Fitting a minibinder to a bacterial DUF2283 protein

An exposed β-strand edge poses a double chemical problem. Its backbone needs precisely aligned hydrogen-bond partners, while the nonpolar side chains around it need cover from water, and a binder must supply both without burying unpaired charges. The target here, a bacterial DUF2283 domain-containing protein, presents such a site.

Target sequence: MAALKIYFDAEAKTLTVWFDNPENEFIAEETGQEVILIKDKDGKVIGFERLHYEMASIDDLTIEAVAI

The starting design is a 93-residue minibinder: SNAVIAEIELRAEGGQLVFRIRFPGRPTVSRPLSPRLLELDDDALADEILRLLLRIASSPDEVDALVELLRRSGDHDSMRAKVAEIAEEARAA

Predicted starting complex, target first:
């Protein structure tokens, strides 16, 4: 079963999204827009991390998703 | 102190795209997304999912810039492929 995995860390203020196996991480590249691109050894982006991410409530995410 | 406050999965459930949300010490919650998302093509769907994930703590202008950054990386194909796989599972149900 396919799934997109998303992790929110309130203390670090980060949102991490994984498209592939995190064990394949080879390098994390800062982009200068408070996003880190996570790449495997072939240079494929397998995830990203959004820095300075503040979420007041996870319910805001589900409300926005329903309103589409 | 804590590494993870919430774990969110985008998955196919009951023919719909669903955010499945897990908080430590709370019951797991499933929130279905609009079925209109499945009418989008793969590129548009991936963009919309990305916008949803970024919108909850970012201004609209910042969200657009982040979406474009991920597109220009040349590797947005991995997210698009994963989202398309999930969407196909939802459509097949």
């Amino acid at each position: 079963m396919a799934a997109l995995k998303i992790y929110f860390d309130a203390e670090a203020k980060t949102l991490t999204v994984w498209f592939d196996n995190p064990e394949n991480e080879f390098i994390a590249e800062e982009t200068g827009q408070e996003v880190i691109l996570i790449k495997d050894k072939d240079g494929k982006v397998i995830g990203f991390e959004r820095l300075h991410y503040e979420m007041a409530s996870i319910d805001d995410l589900t409300i926005e998703a329903v309103a589409i | 102190s804590n590494a993870v406050i919430a774990e969110i999965e985008l998955r196919a459930e009951g023919g719909q795209l669903v955010f499945r949300i897990r908080f430590p010490g709370r019951p797991t919650v499933s929130r279905p997304l609009s079925p209109r998302l499945l009418e989008l093509d793969d590129d548009a769907l991936a963009d919309e999912i990305l916008r949803l994930l970024l919108r909850i703590a970012s201004s609209p202008d910042e969200v657009d810039a982040l979406v474009e950054l991920l597109r220009r990386s040349g590797d947005h194909d991995s997210m698009r492929a994963k989202v398309a796989e999930i969407a196909e599972e939802a459509r097949a149900a």

All structures and effects on binding are a prediction model's estimates, presumably sensible but never measured. Each step makes one or more substitutions in the reference, meaning the best binder design so far, and is judged against it.

The first step, R55S in helix 2, is favored by the calculation. Neither the arginine nor the serine holds a steady contact with the target. Elsewhere, binder Ile21 loses touch with target Ile58, and binder Ile56 with target Tyr53, so the contacts do not explain the gain. Ser55 is carried forward.

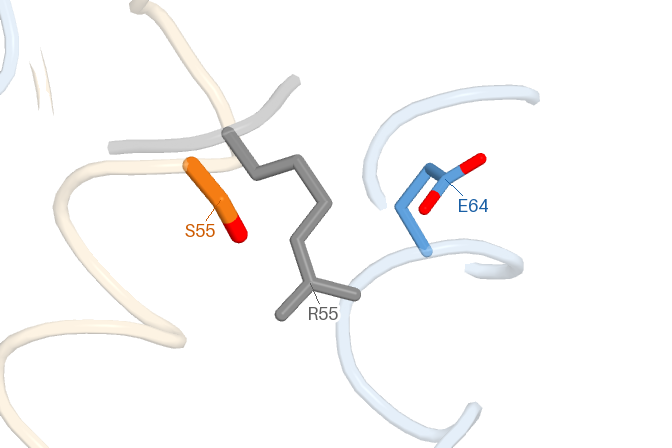
R55S is shown with target Glu64, with the old side chain in gray, the new one in orange and the target in blue. Each close-up shows one of several predicted models, with close polar atoms joined by dashes; the description keeps to bonds found in a majority of the models.

L10Y/L66Y is far inferior by the score. In the reference, binder Leu10 in strand 1 pairs its backbone with target Leu4 and rests against it, while binder Leu66 in helix 3 meets target Val35 and Arg50. The variant cannot be placed reliably on the target. A larger, hydroxyl-bearing ring may crowd either site, but the two effects cannot be separated. Both leucines stay.

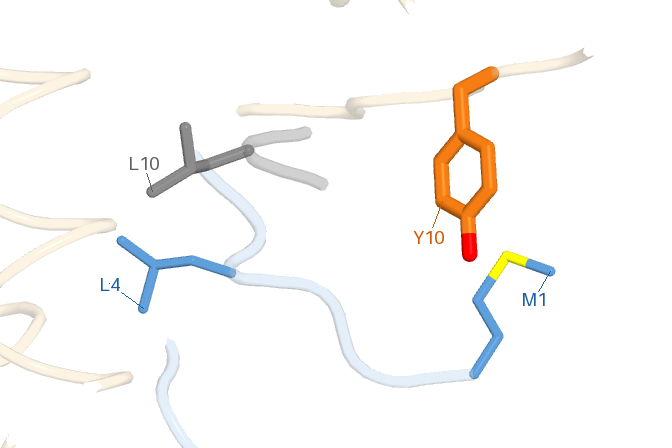
L10Y is laid onto the reference pose beside target Met1 and Leu4.

The calculation disfavors E89A, in helix 4. Binder Glu89 lies against target Met1 and hydrogen-bonds to the backbone of target Ala2; with alanine, the position of the whole binder becomes uncertain. A methyl group probably reaches too little of the target's N-terminus, and the glutamate is retained.

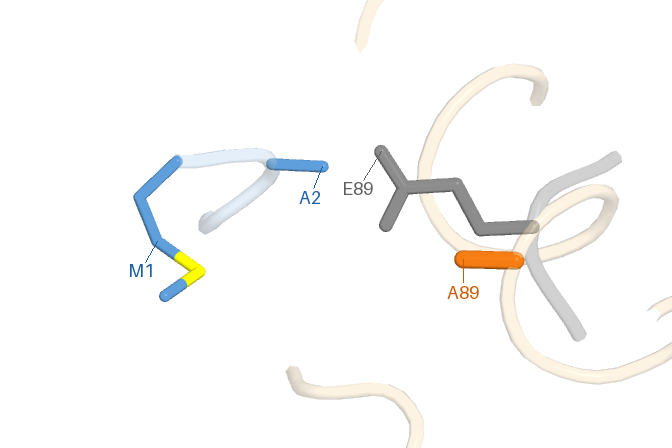
E89A is shown with target Met1 and Ala2.

M79W, also in helix 4, is inferior by the score. The tryptophan keeps methionine's contact with target Phe19 and adds target Leu4, while binder strand 1 gains a backbone hydrogen bond to target Phe8 and a salt bridge to target Lys5. However, binder Ile86, Leu53 and Ile5 lose their packing against target Leu4, Val17 and Asp9, respectively. The bulky indole seems to win its place at the expense of other side chains. Met79 remains.

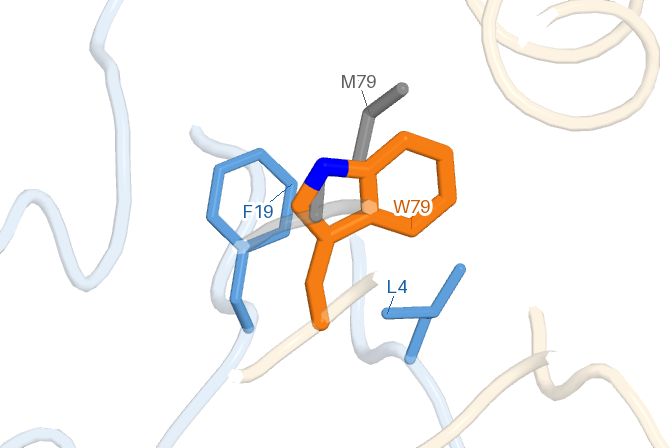
M79W appears beside target Leu4 and Phe19.

L33V, in a binder loop, is strongly disfavored by the calculation. Leu33 touches Ile68 at the target's C-terminus, and the valine variant yields no dependable complex. Valine is shorter and branches closer to the backbone, so it may miss its partner or reshape the loop. Even a swap between similar nonpolar residues can be costly, and the reference stands.

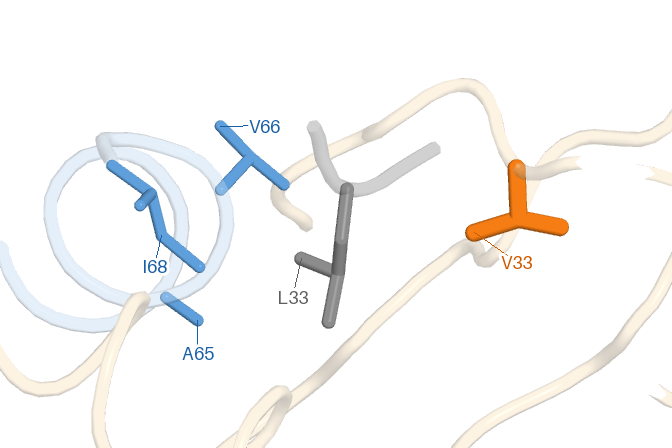
L33V is overlaid on the reference pose with target Ala65, Val66 and Ile68.

With I8Q, the design is far inferior by the score. Binder Ile8 sits within strand 1, where it shares backbone hydrogen bonding with target Ile6 and nestles against target Ile6 and Leu61. No trustworthy arrangement emerges for the glutamine variant. Its amide would presumably give up water without finding polar partners among these side chains, so the isoleucine is kept.

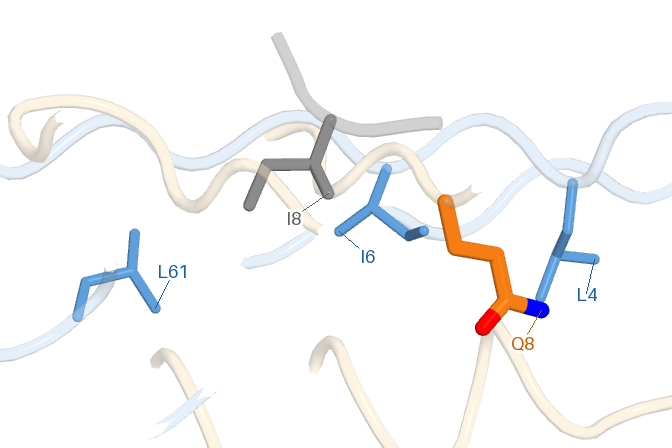
I8Q is laid onto the reference pose among target Leu4, Ile6 and Leu61.

The calculation favors I56P, in the loop after helix 2. The isoleucine touches target Leu61, whereas the proline lies against target Tyr53, Met55 and Asp60. Binder Leu53 gains a backbone hydrogen bond to target Tyr53, and binder Leu54 and Ile21 meet target Arg50 and Ile58, respectively. In exchange, binder Leu53 leaves target Val17, and binder Glu62 loses its salt bridge to target Arg50. Proline restricts the backbone and may hold the loop in a shape that suits this surface. Pro56 joins the reference.

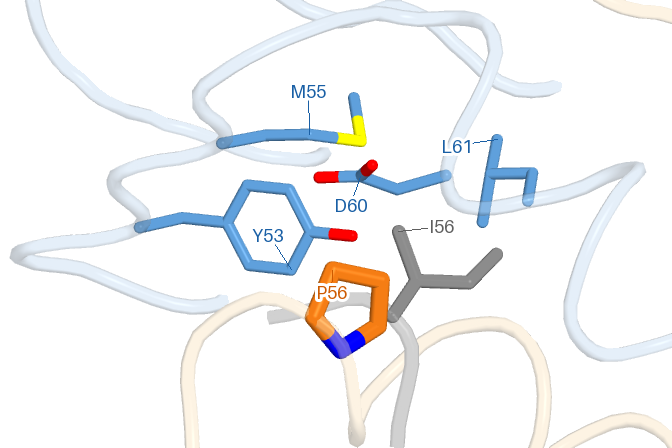
I56P is shown with target Tyr53, Met55, Asp60 and Leu61.

P56W/A65H is inferior by the score. Binder Trp56 keeps target Met55 and reaches target Leu61, but gives up target Tyr53 and Asp60, and binder Ala6 no longer rests on target Phe8. Binder position 65, in helix 3, only grazes target Gln33 with either residue. Losing the proline is therefore the likelier cause, though this step does not isolate it. Neither substitution is kept.

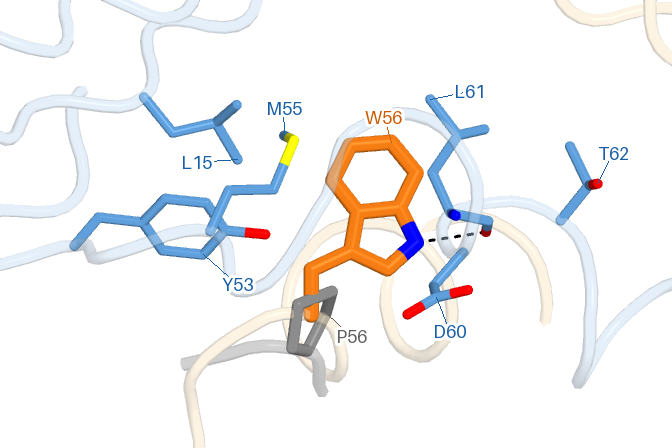
P56W is shown among target Leu15, Tyr53, Met55, Asp60, Leu61 and Thr62.

S78T/M79F leaves the score about level. In helix 4, Thr78 still touches target Phe19 but lacks serine's hydrogen bond to the backbone of target Val45. Binder Phe79 covers target Leu4 as well as Phe19, while binder Lys82 shifts from target Ala3 and Leu4 to Phe19, and binder Ser73 picks up target Leu37. Gains and losses may simply cancel, and the reference is unchanged.

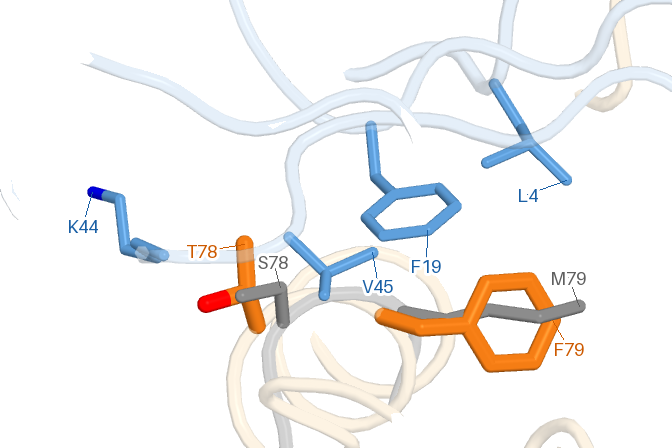
S78T/M79F appears with target Leu4, Phe19, Lys44 and Val45.

V4S/A6T, around the start of strand 1, is superior by the score. Binder Ser4 preserves valine's backbone pairing with target Ala10 and adds a hydrogen bond to target Asp9 and a contact with target Glu11. Binder Thr6, like alanine, pairs with and leans on target Phe8. A small hydroxyl group plausibly suits the acidic patch, and threonine generally sits well in strands, so either could contribute. Both are carried forward.

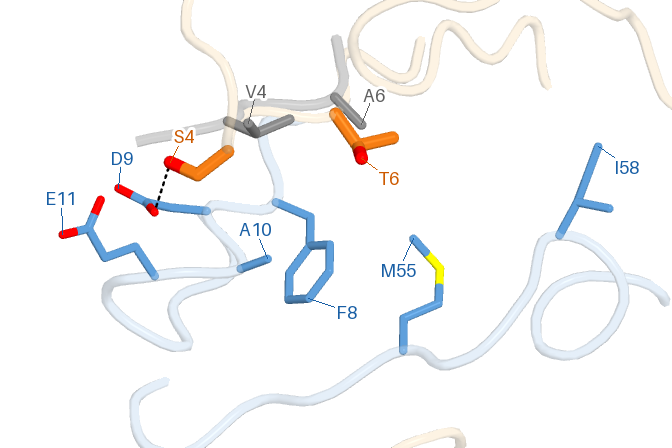
V4S/A6T is shown with target Phe8, Asp9, Ala10, Glu11, Met55 and Ile58.

The step F23E/L52I is favored by the calculation. In helix 2, Leu52 only brushes target Leu61 and Ile63, whereas Ile52 settles against target Ala65 and Ile68. The binder's loop residue 23 touches target Ile58 as either phenylalanine or glutamate, and binder Ile8 now reaches that residue too. Better nonpolar cover of the target's C-terminal segment is a reasonable explanation, although the glutamate's share is unknown. The pair enters the reference.

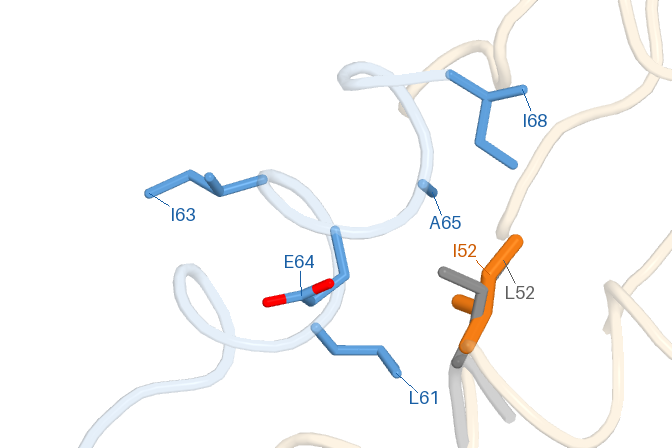
L52I is shown with target Leu61, Ile63, Glu64, Ala65 and Ile68.

I86F, in helix 4, is inferior by the score. Both side chains contact target Ala2, Ala3 and Leu4. With phenylalanine, however, binder Glu89 loses its hold on target Met1 and Ala2, and binder Arg36 loses a hydrogen bond to the backbone of target Ile68. The ring may nudge the partners out of alignment, so Ile86 stays.

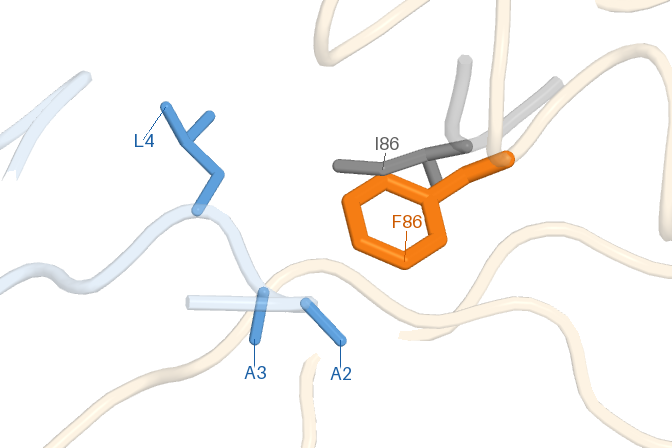
I86F appears beside target Ala2, Ala3 and Leu4.

The calculation favors D75A/K82L, in the same helix. Binder Ala75 keeps aspartate's contacts with target Phe19 and Val45. Binder Leu82 spans target Leu4 and Phe19, where lysine meets target Ala3 and Leu4, and binder Met79 now reaches target Leu4 as well. Both substitutions remove charge from a nonpolar patch, which probably makes it less costly to bury. They are adopted together, with neither tested alone.

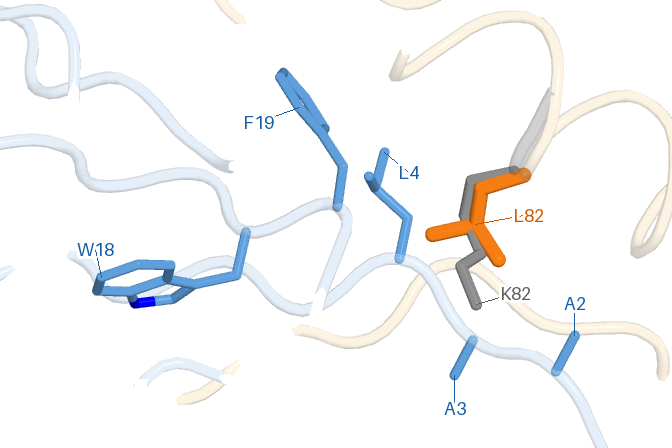
K82L is shown with target Ala2, Ala3, Leu4, Trp18 and Phe19.

M79I/E89V is roughly equal to the reference by the score. Binder Ile79 retains target Phe19 but loses target Leu4, and binder Ser78 drops its hydrogen bond to target Val45. Binder Val89 merely skims target Met1 and lacks glutamate's bond to target Ala2. The contacts do not explain why these losses cost so little, but that bond appears dispensable in this setting. The pair is set aside.

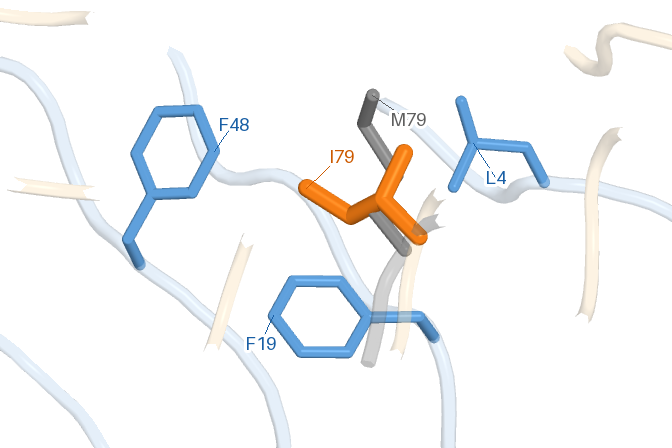
M79I is shown with target Leu4, Phe19 and Phe48.

The calculation is largely indifferent to A65R/E89L. Binder Arg65, like alanine, hardly reaches target Gln33. Binder Leu89 trades glutamate's packing and hydrogen bond for glancing contact with target Met1 and Ala2. Position 89 may just need more bulk than alanine offers, though valine and leucine are each tested with a second substitution and in a later reference. Nothing is carried forward.

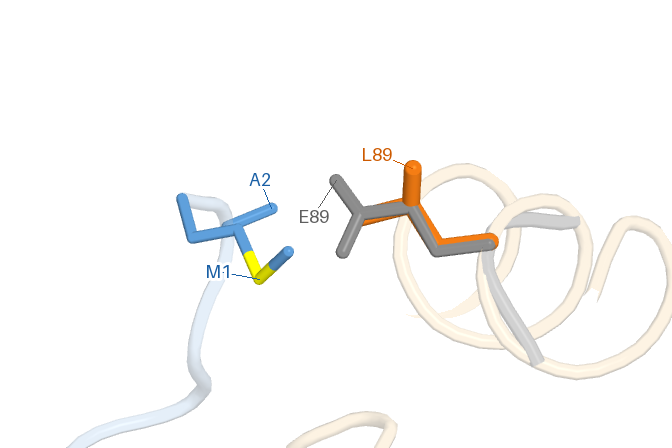
E89L appears beside target Met1 and Ala2.

S4Y/M79I comes out about even by the score. Binder Tyr4 keeps the backbone pairing with target Ala10 and the contact with target Glu11, but loses the hydrogen bond to target Asp9. Binder Ile79 stays on target Phe19 and exchanges target Leu4 for Phe48, while binder Ser78 again releases target Val45. Either the new packing compensates or these hydrogen bonds contribute little. The reference is kept.

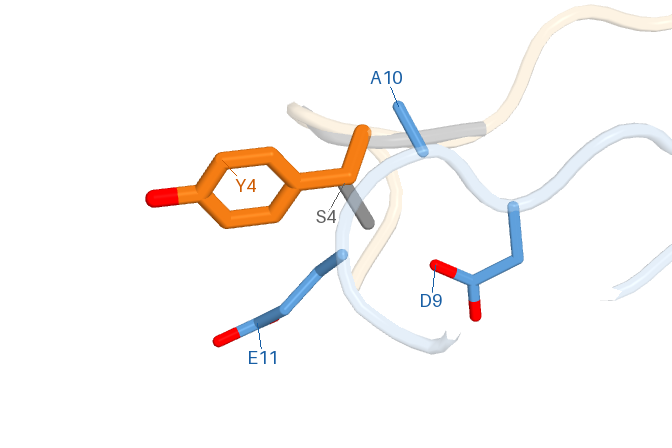
S4Y is shown with target Asp9, Ala10 and Glu11.

The best design overall carries V4S/A6T/F23E/L52I/R55S/I56P/D75A/K82L. It is far superior to the start by the score, and its interface is predicted with confidence.

Final sequence: SNASITEIELRAEGGQLVFRIREPGRPTVSRPLSPRLLELDDDALADEILRILLSPASSPDEVDALVELLRRSGAHDSMRALVAEIAEEARAA

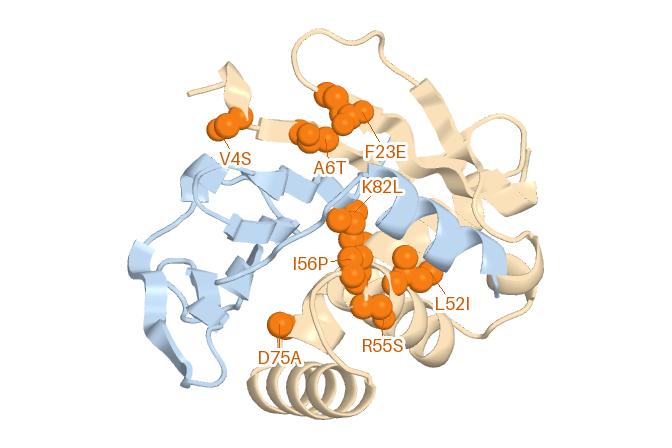
The final complex is shown with the target in pale blue, the binder in pale orange and the side chains that differ from the start as orange spheres.

For this target, the predictions favor a binder whose positions 4, 6, 8 and 10 pair their backbones with target Ala10, Phe8, Ile6 and Leu4. The binder's preferred side chains here are aliphatic at Ile8 and Leu10, with the small hydroxyl pair Ser4 and Thr6 toward the target's acidic patch. On helix 4, they favor an uncharged face of modest bulk, made of Ala75, Met79, Leu82 and Ile86, over target Leu4 and Phe19, with binder Glu89 reaching the target's N-terminus. Binder Leu33 and Ile52 cover the target's C-terminal segment, and binder Pro56, preceded by a small serine, fits against target Tyr53 and Met55.

The predictions argue against a polar amide at binder position 8, shortening to valine at 33 or alanine at 89, and enlarging to tryptophan at 79 or phenylalanine at 86. Tyrosines at 10 and 66 and tryptophan at 56 are also suspect, though only from paired substitutions. Binder positions 4 and 65 appear more forgiving, as does 79 among nonpolar side chains smaller than tryptophan.